# A helical minibinder against a GFA family protein

The site on this GFA family protein from Alphaproteobacteria posed a problem of mixed chemistry. Its strands presented nonpolar side chains, bordered by charged and hydroxyl groups, so a binder had to cover a greasy surface while leaving its polar neighbors with partners or water.

Target sequence: MSMVSGGCLCGRIRYTATAAPAFTGICHCRDCQRATGSAFGTVVAFPREAVTILGDLRHYQGAGDSGRSITRGFCPNCGSSLTVEVTTTPELLLLAAGTLDDPAVVHPTAEIFCDSAQPWVQLRGERRRFPRQATRR

Starting binder, 65 residues: GISKRIIKNALYFMLEQLGVSDEEEAEEMVEFFVEEYKQRNGDNEEEDEELREELREIAKEFLSQ

Computed backbone of the complex, before any changes:
């Protein structure tokens, strides 16, 4: 039985996740803001083995020559950001909450990189907040 | 539910992404993931304490790098 499903704006990429997520987080880092074109990213971290993806994701790796660990999956036709993964924790796959068919079921329990949050963002609810900044200019 | 293995991977992911170097922050994150585990699997005092110790070991090794 599938727990959740989702996909990109144009429908060419679809996914299902059949296990409970390890966590759901709001990320205020500038990379998440740029990658999503929004004030923050919201990700749901699933066991990779529980996620099935149909369609051809294209990937962007943010690493330089050091073999940086973050890879972002997106739809090359419509641009939707769908996945985040890192090489040091290959058993996790993060799905963008906004690409779920029913995103209202998402209940974020953490906010990370809160020091990078845009000053015009105010979010209701209580979450565990972690201030760490990802990048300085 | 969710397996301890996946929760351990999630802890490592967060420690690495945030660049945690402070023992207090690492302990806060350990407690966060113990709570996430309990919410998915239900409360079991013995199992939850065992997980807490395992997560503390991961955090300790991470901080020693």
């Amino acid at each position: 039985m599938s727990m959740v499903s989702g996909g990109c704006l144009c429908g060419r990429i679809r996914y299902t996740a059949t296990a409970a997520p390890a966590f759901t987080g709001i990320c205020h880092c500038r990379d998440c803001q740029r990658a999503t074109g929004s004030a923050f990213g919201t990700v749901v971290a699933f066991p990779r083995e529980a996620v099935t993806i149909l369609g051809d994701l294209r990937h962007y790796q943010g690493a330089g020559d050091s073999g940086r660990s973050i890879t972002r999956g997106f739809c090359p036709n419509c641009g939707s950001s769908l996945t985040v993964e890192v090489t040091t924790t290959p058993e996790l796959l993060l799905l963008a909450a906004g690409t779920l068919d029913d995103p209202a079921v998402v209940h974020p329990t953490a906010e990370i990189f809160c020091d990078s949050a845009q000053p015009w963002v105010q979010l209701r609810g209580e979450r565990r907040r972690f201030p760490r900044q990802a990048t300085r200019r | 539910g969710i397996s301890k293995r996946i929760i351990k991977n999630a802890l490592y992911f967060m420690l690495e992404q945030l660049g945690v170097s402070d023992e207090e922050e690492a302990e806060e994150m350990v407690e966060f993931f113990v709570e996430e585990y309990k919410q998915r699997n239900g409360d079991n005092e013995e199992e939850d304490e065992e997980l807490r110790e395992e997560l503390r070991e991961i955090a300790k090794e991470f901080l020693s790098q």

All structures and binding effects described here came from computational prediction, not laboratory measurement.

The binder's first helix laid Phe13 against target Phe23, Val86, Thr89, Leu92 and Leu94, and Leu18 against target Ile112, Phe113, Phe130 and Arg132. Its second helix brought Phe32 and Phe33 to target Phe23. Each variant was made from the current lead, the best design up to that point, and every edit was in the binder.

## Variant 1

Against the current lead, the variant with Asn9 to Lys, Phe13 to Leu and Met14 to Tyr lost on predicted affinity. In the first helix, Lys9 formed a salt bridge with target Glu91, but binder Arg5 lost its own. Tyr14 reached target Phe130, while the smaller Leu13 left target Thr89 and Leu94. The losses may have outweighed the gains.

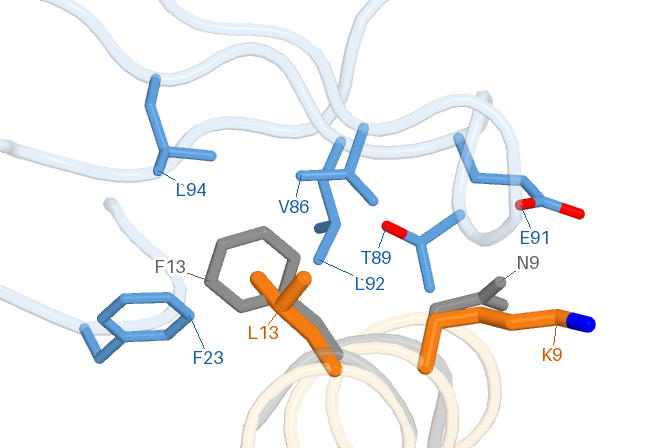
Phe13 to Leu and Asn9 to Lys near target Phe23, Glu91 and Leu92, with old side chains gray, new ones orange and target residues blue. Dashes in these pictures mark polar contacts in a single prediction; the text goes by what most predictions agree on, which may be fewer bonds.

## Variant 2

The expected effect of Leu18 to Met and Val20 to Tyr on affinity was negligible. Met18 kept leucine's packing partners but lost the backbone hydrogen bond to target Arg132, against which Tyr20 now rested from the binder's loop. The exchange appeared even and was not kept.

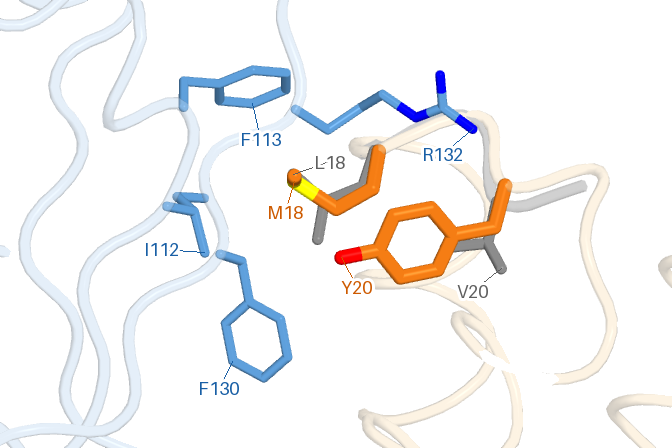
Leu18 to Met and Val20 to Tyr near target Ile112, Phe113 and Arg132.

## Variant 3

Ala10 to Leu and Phe32 to Leu yielded a far looser predicted binder. Leu10 spread onto target Ala22 and Leu92, but binder positions 13 and 32 both lost target Phe23. Added bulk at position 10 may have wedged the first helix away, since Glu16 also lost its hydrogen bond to target Thr88.

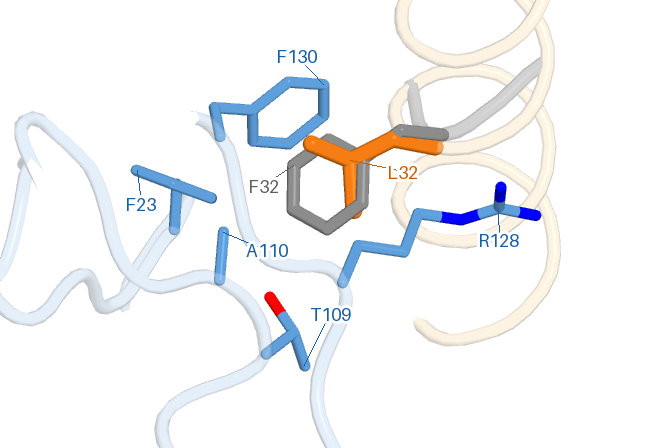
Phe32 to Leu near target Phe23, Thr109 and Arg128.

## Variant 4

With Asn9 to Tyr, Phe13 to Tyr and Gly19 to Asp, the current lead was roughly matched in predicted binding, and it stayed. Both tyrosines preserved the existing packing. Hydrogen bonds to target Glu91 and Arg132 disappeared, perhaps offset by a salt bridge from Asp19 to target Arg136.

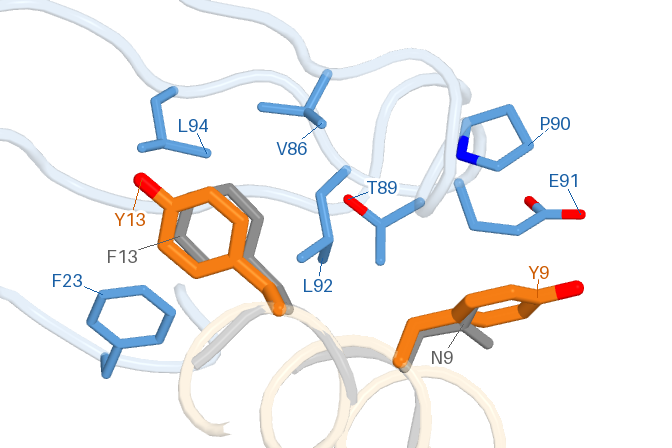
Phe13 to Tyr and Asn9 to Tyr near target Phe23, Glu91 and Leu92.

## Variant 5

The variant with Gly19 to Glu, Val20 to Tyr and Phe33 to Trp lost heavily to the current lead on predicted affinity. Gly19 had hydrogen-bonded through its backbone to target Arg132, and Phe33 had touched target Phe23. The variant could not be placed reliably, so no new contacts explained the loss.

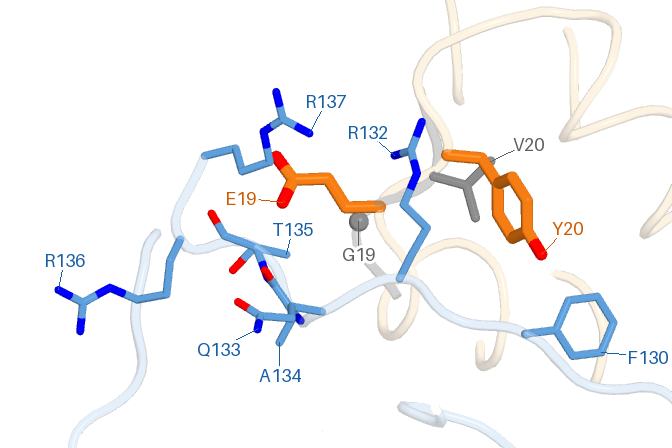
Gly19 to Glu and Val20 to Tyr near target Phe130, Arg132 and Arg136.

## Variant 6

The computed effect of Arg5 to Lys, Ser21 to Thr and Phe32 to Val on affinity was severely detrimental. Lys5 retained the charge but not arginine's salt bridges to target Glu49 and Glu91. The short Val32 gave up target Phe23, Thr109 and Ala110. New contacts, including Thr21 with target Arg137, apparently could not compensate.

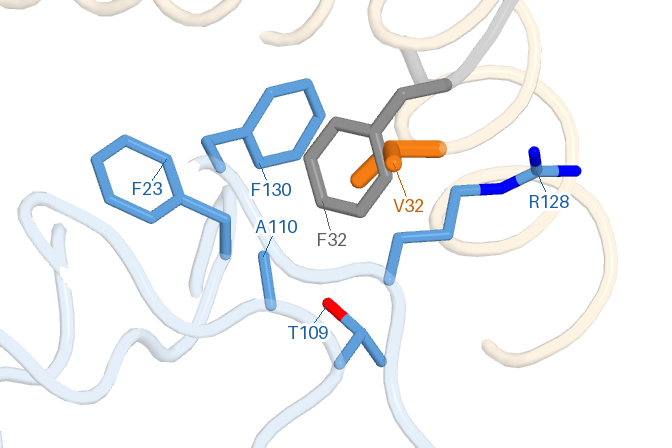
Phe32 to Val near target Phe23, Arg128 and Phe130.

## Variant 7

Leu18 to Glu and Met29 to Phe gave a looser binder in the model. Glu18 hydrogen-bonded to the target backbone at Phe113 and Arg132 but stopped packing against Phe113, while binder Phe29 simply kept target Phe130. Stripping water from a carboxylate beside nonpolar residues probably carried a cost.

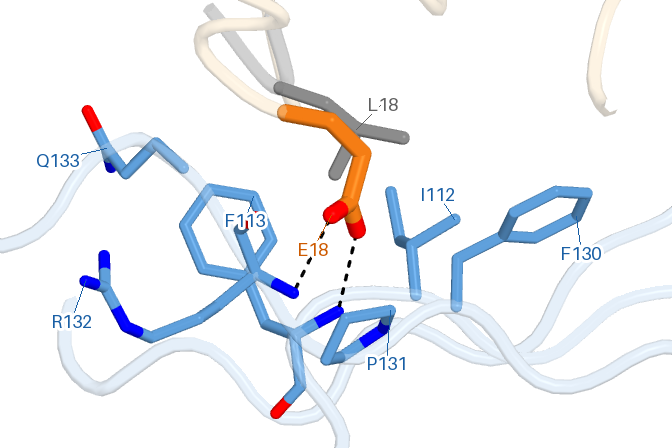
Leu18 to Glu near target Ile112, Phe113 and Arg132.

## Variant 8

Introducing Gly19 to Ser, Glu28 to Tyr and Phe33 to Arg left the current lead much the better predicted binder. The original residues had met target Arg132, Arg128 and Phe23, respectively. No trustworthy complex emerged, so a penalty for placing charge beside target Phe23 remained conjecture.

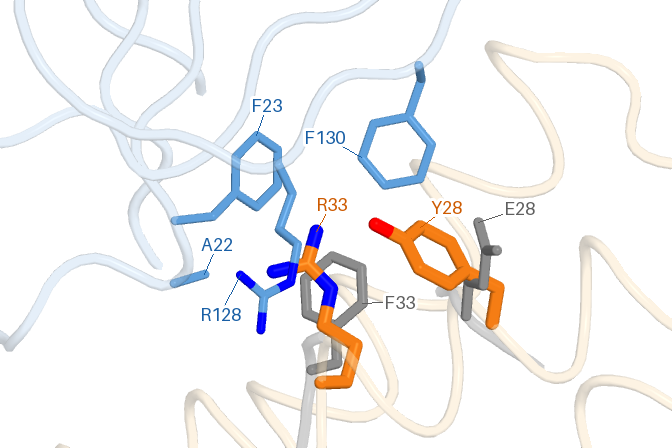
Glu28 to Tyr and Phe33 to Arg near target Phe23 and Arg128.

## Variant 9

Against the current lead, Met14 to Trp, Glu25 to Asp and Phe33 to Tyr lost badly on computed affinity. The binding geometry was uncertain. Larger rings might have crowded target Phe23, and the shorter acid might have missed the salt bridge to target Arg132.

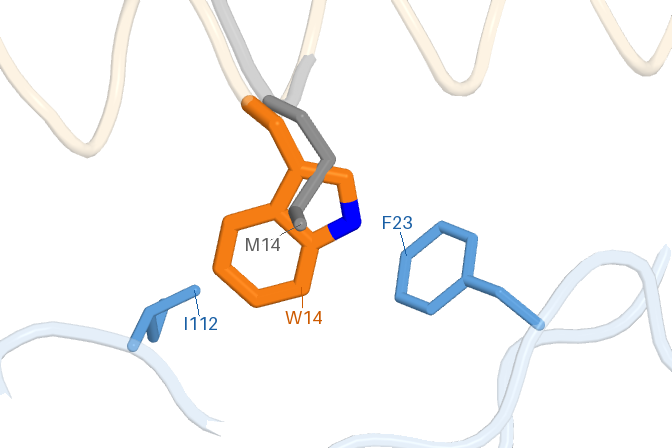
Met14 to Trp near target Phe23 and Ile112.

## Variant 10

The predicted effect of Glu25 to Trp and Glu36 to Thr on affinity was detrimental. In the second helix, Trp25 replaced a salt bridge to target Arg132 with packing along target Pro131, Arg132 and Gln133, and Thr36 lost the hydrogen bond to target Thr109. Loop packing seemed a poor substitute for these polar pairings.

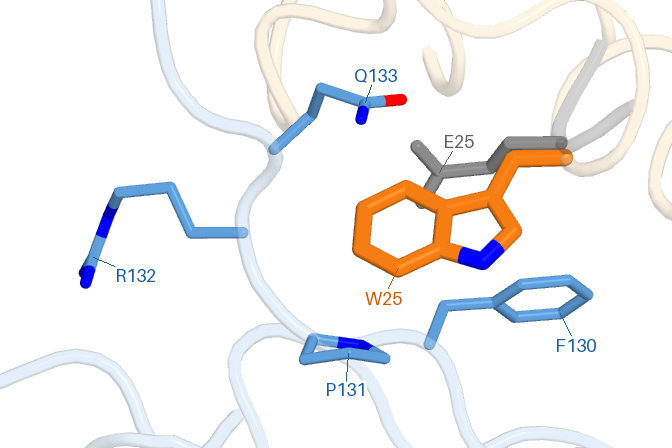
Glu25 to Trp near target Pro131, Arg132 and Gln133.

## Variant 11

Ile7 to Val, Phe32 to Met and Phe33 to Arg yielded a much weaker modelled binder. Both second-helix rings that had met target Phe23 were gone. That was a plausible cause, but there was no dependable bound structure to confirm it.

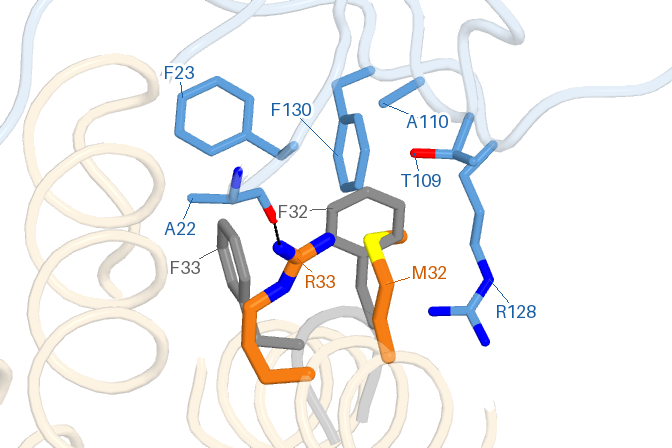
Phe32 to Met and Phe33 to Arg near target Phe23, Thr109 and Arg128.

## Variant 12

After Ile6 to Met and Leu18 to Phe, the current lead remained by far the stronger predicted binder. Ile6 had rested on target Pro47, and Leu18 among target Ile112, Phe113 and Phe130. These nonpolar replacements may have had unsuitable shapes, although the variant's placement was too uncertain to tell.

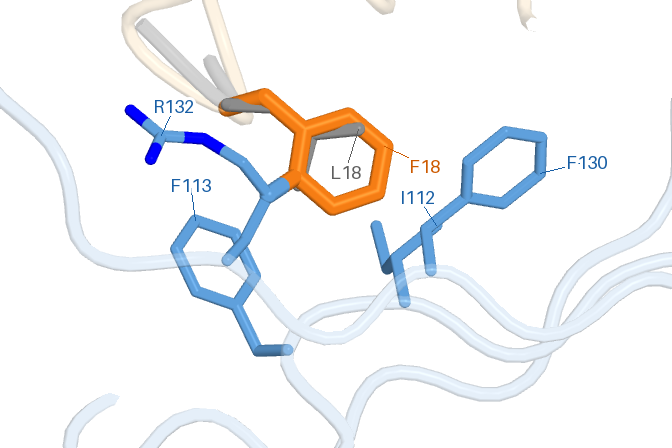
Leu18 to Phe near target Ile112, Phe113 and Phe130.

## Variant 13

The variant with Gly1 to Ile, Asn9 to Lys and Phe32 to Leu roughly tied with the current lead on predicted affinity and was set aside. Ile1, like glycine, only grazed target Ala20. Leu32 lost target Phe23, but salt bridges from Lys9 to target Glu91 and from Glu35 to target Arg128 may have compensated. The tie cast further suspicion on Leu10 in variant 3.

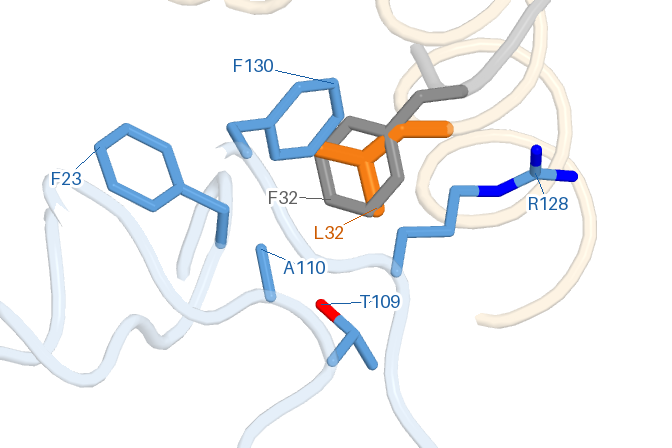
Phe32 to Leu near target Phe23, Ala110 and Arg128.

## Variant 14

The modelled effect of Glu16 to Thr, Met29 to Tyr and Phe32 to Tyr on affinity was strongly detrimental. Thr16 lost the hydrogen bond to target Thr88, Tyr29 stayed on target Phe130, and Tyr32 gained a hydrogen bond to target Thr109. These contacts did not explain so large a drop.

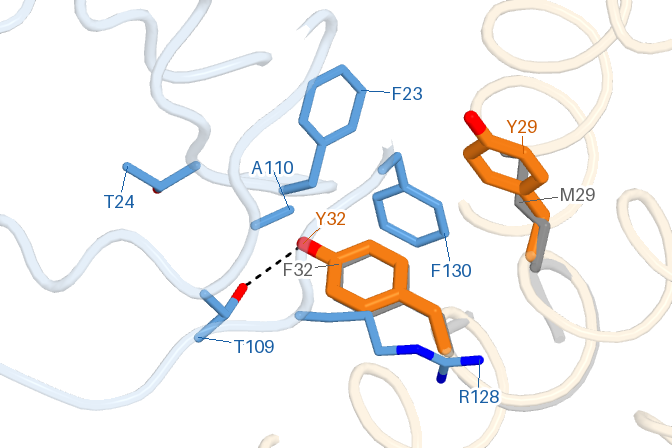
Phe32 to Tyr and Met29 to Tyr near target Phe23, Thr109 and Phe130.

## Variant 15

Met14 to Phe and Val20 to Gln yielded a binder predicted to be about equivalent to the current lead, which stood. Phe14 extended methionine's packing to target Ala110 and Phe130. Binder positions 18 and 20, however, withdrew from target Arg132, possibly cancelling that gain.

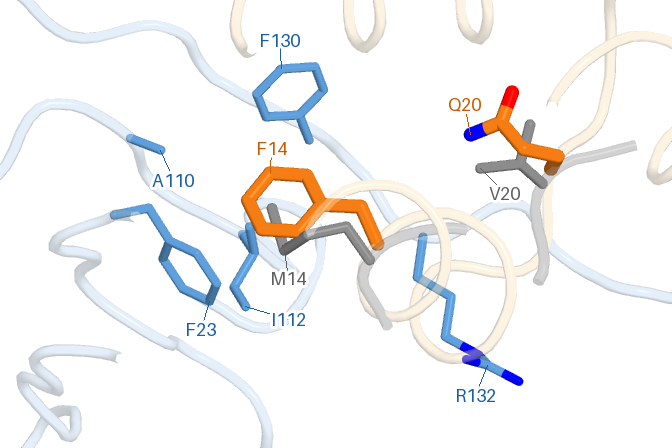
Met14 to Phe and Val20 to Gln near target Phe23, Phe130 and Arg132.

## Variant 16

With Phe32 to Tyr, Gln39 to Arg and Arg40 to Ile, the current lead was outperformed in predicted binding, and all three edits were carried forward. Tyr32 kept the ring's packing and added a hydrogen bond to target Thr109. Ile40 traded a hydrogen bond to the backbone of target Pro21 for packing on target Ala20, while Arg39 found no lasting partner. Tyrosine plausibly suited this partly polar patch, though variant 14 showed that it did not guarantee a gain.

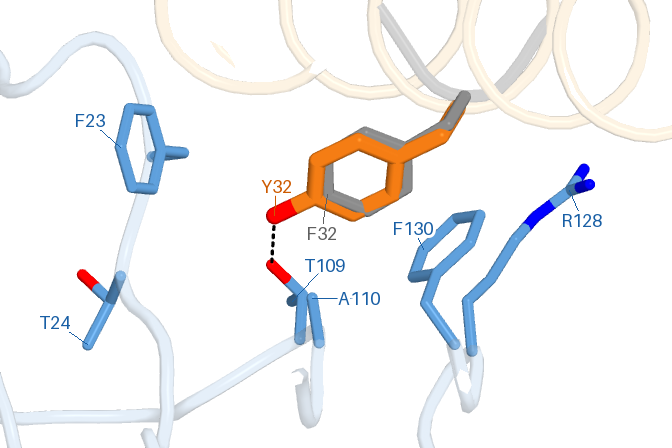
Phe32 to Tyr near target Phe23, Thr109 and Arg128.

## Variant 17

Against the current lead, the variant with Asn9 to Ala and Phe13 to Leu won on predicted affinity, and both edits were kept. Ala9 exchanged a hydrogen bond to target Glu91 for packing against target Glu91 and Leu92, and binder Arg5 lost its bridge to that glutamate. Unlike in variant 1, Leu13 retained all of phenylalanine's partners. The smaller pair may have seated the helix more comfortably, but the contacts alone did not explain the gain.

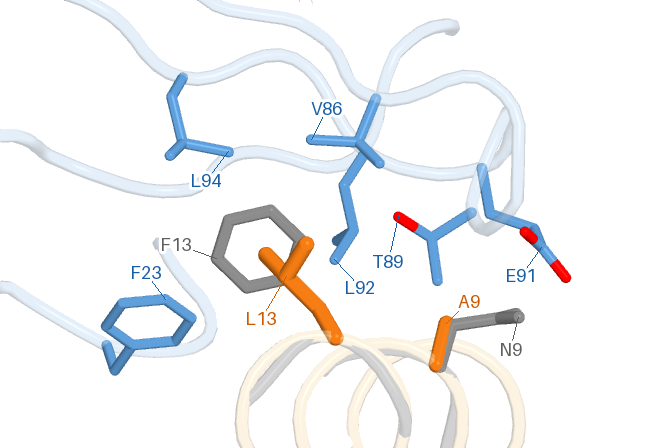
Phe13 to Leu and Asn9 to Ala near target Phe23, Glu91 and Leu92.

## Variant 18

The predicted effect of Ile2 to Val, Met14 to Phe and Met29 to Ile on affinity was beneficial, and all three were adopted. Phe14 again spanned target Phe23, Ala110, Ile112 and Phe130. Ile29 held target Phe130, now joined by binder Tyr32. This fuller cover may have outweighed Val2 receding from target Ala22 and Leu13 leaving target Thr89. Given the tie in variant 15, any benefit of Phe14 probably depended on its surroundings.

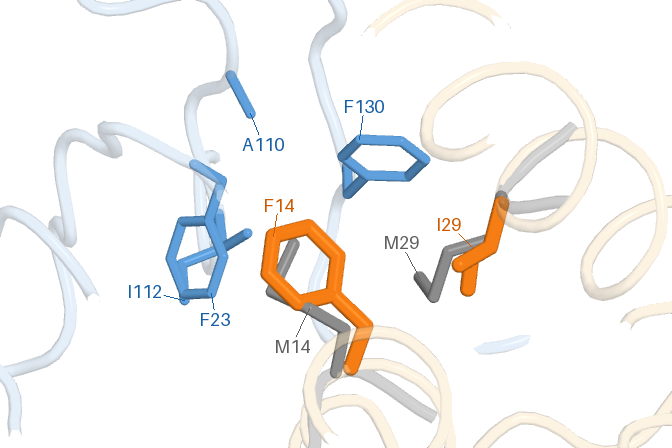
Met14 to Phe and Met29 to Ile near target Phe23, Ile112 and Phe130.

## What the target wanted

Variant 18, which also carried the edits of variants 16 and 17, was the best design overall. It had a confidently modelled interface and was predicted to bind far better than the starting binder.

Final sequence: GVSKRIIKAALYLFLEQLGVSDEEEAEEIVEYFVEEYKRINGDNEEEDEELREELREIAKEFLSQ

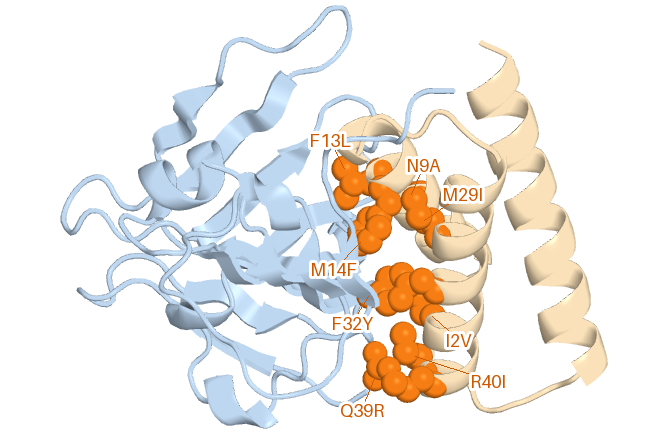
The final complex, with the target pale blue, the binder pale orange and side chains that differ from the start as orange spheres.

The predictions favored a closely fitted nonpolar face around target Phe23, built from small alanines at binder positions 9 and 10, leucine at 13 and phenylalanines at 14 and 33. Aliphatic Leu18 and Ile29 continued that face over target Phe130, and Tyr32 combined ring packing with a hydrogen bond to target Thr109. At the margins, the favored design kept long polar side chains, with binder Arg5, Glu16 and Glu36 reaching target Glu49, Thr88 and Thr109, respectively.

The predictions disfavored variants with bulk at binder position 10, tryptophan at 14, an acid or aromatic ring at 18, or shortened polar side chains at 16, 25 or 36. Every variant that replaced Phe33 fared far worse. Because edits always came in groups, these preferences were inferences from combinations, and the same side chain could appear in both a gain and a loss.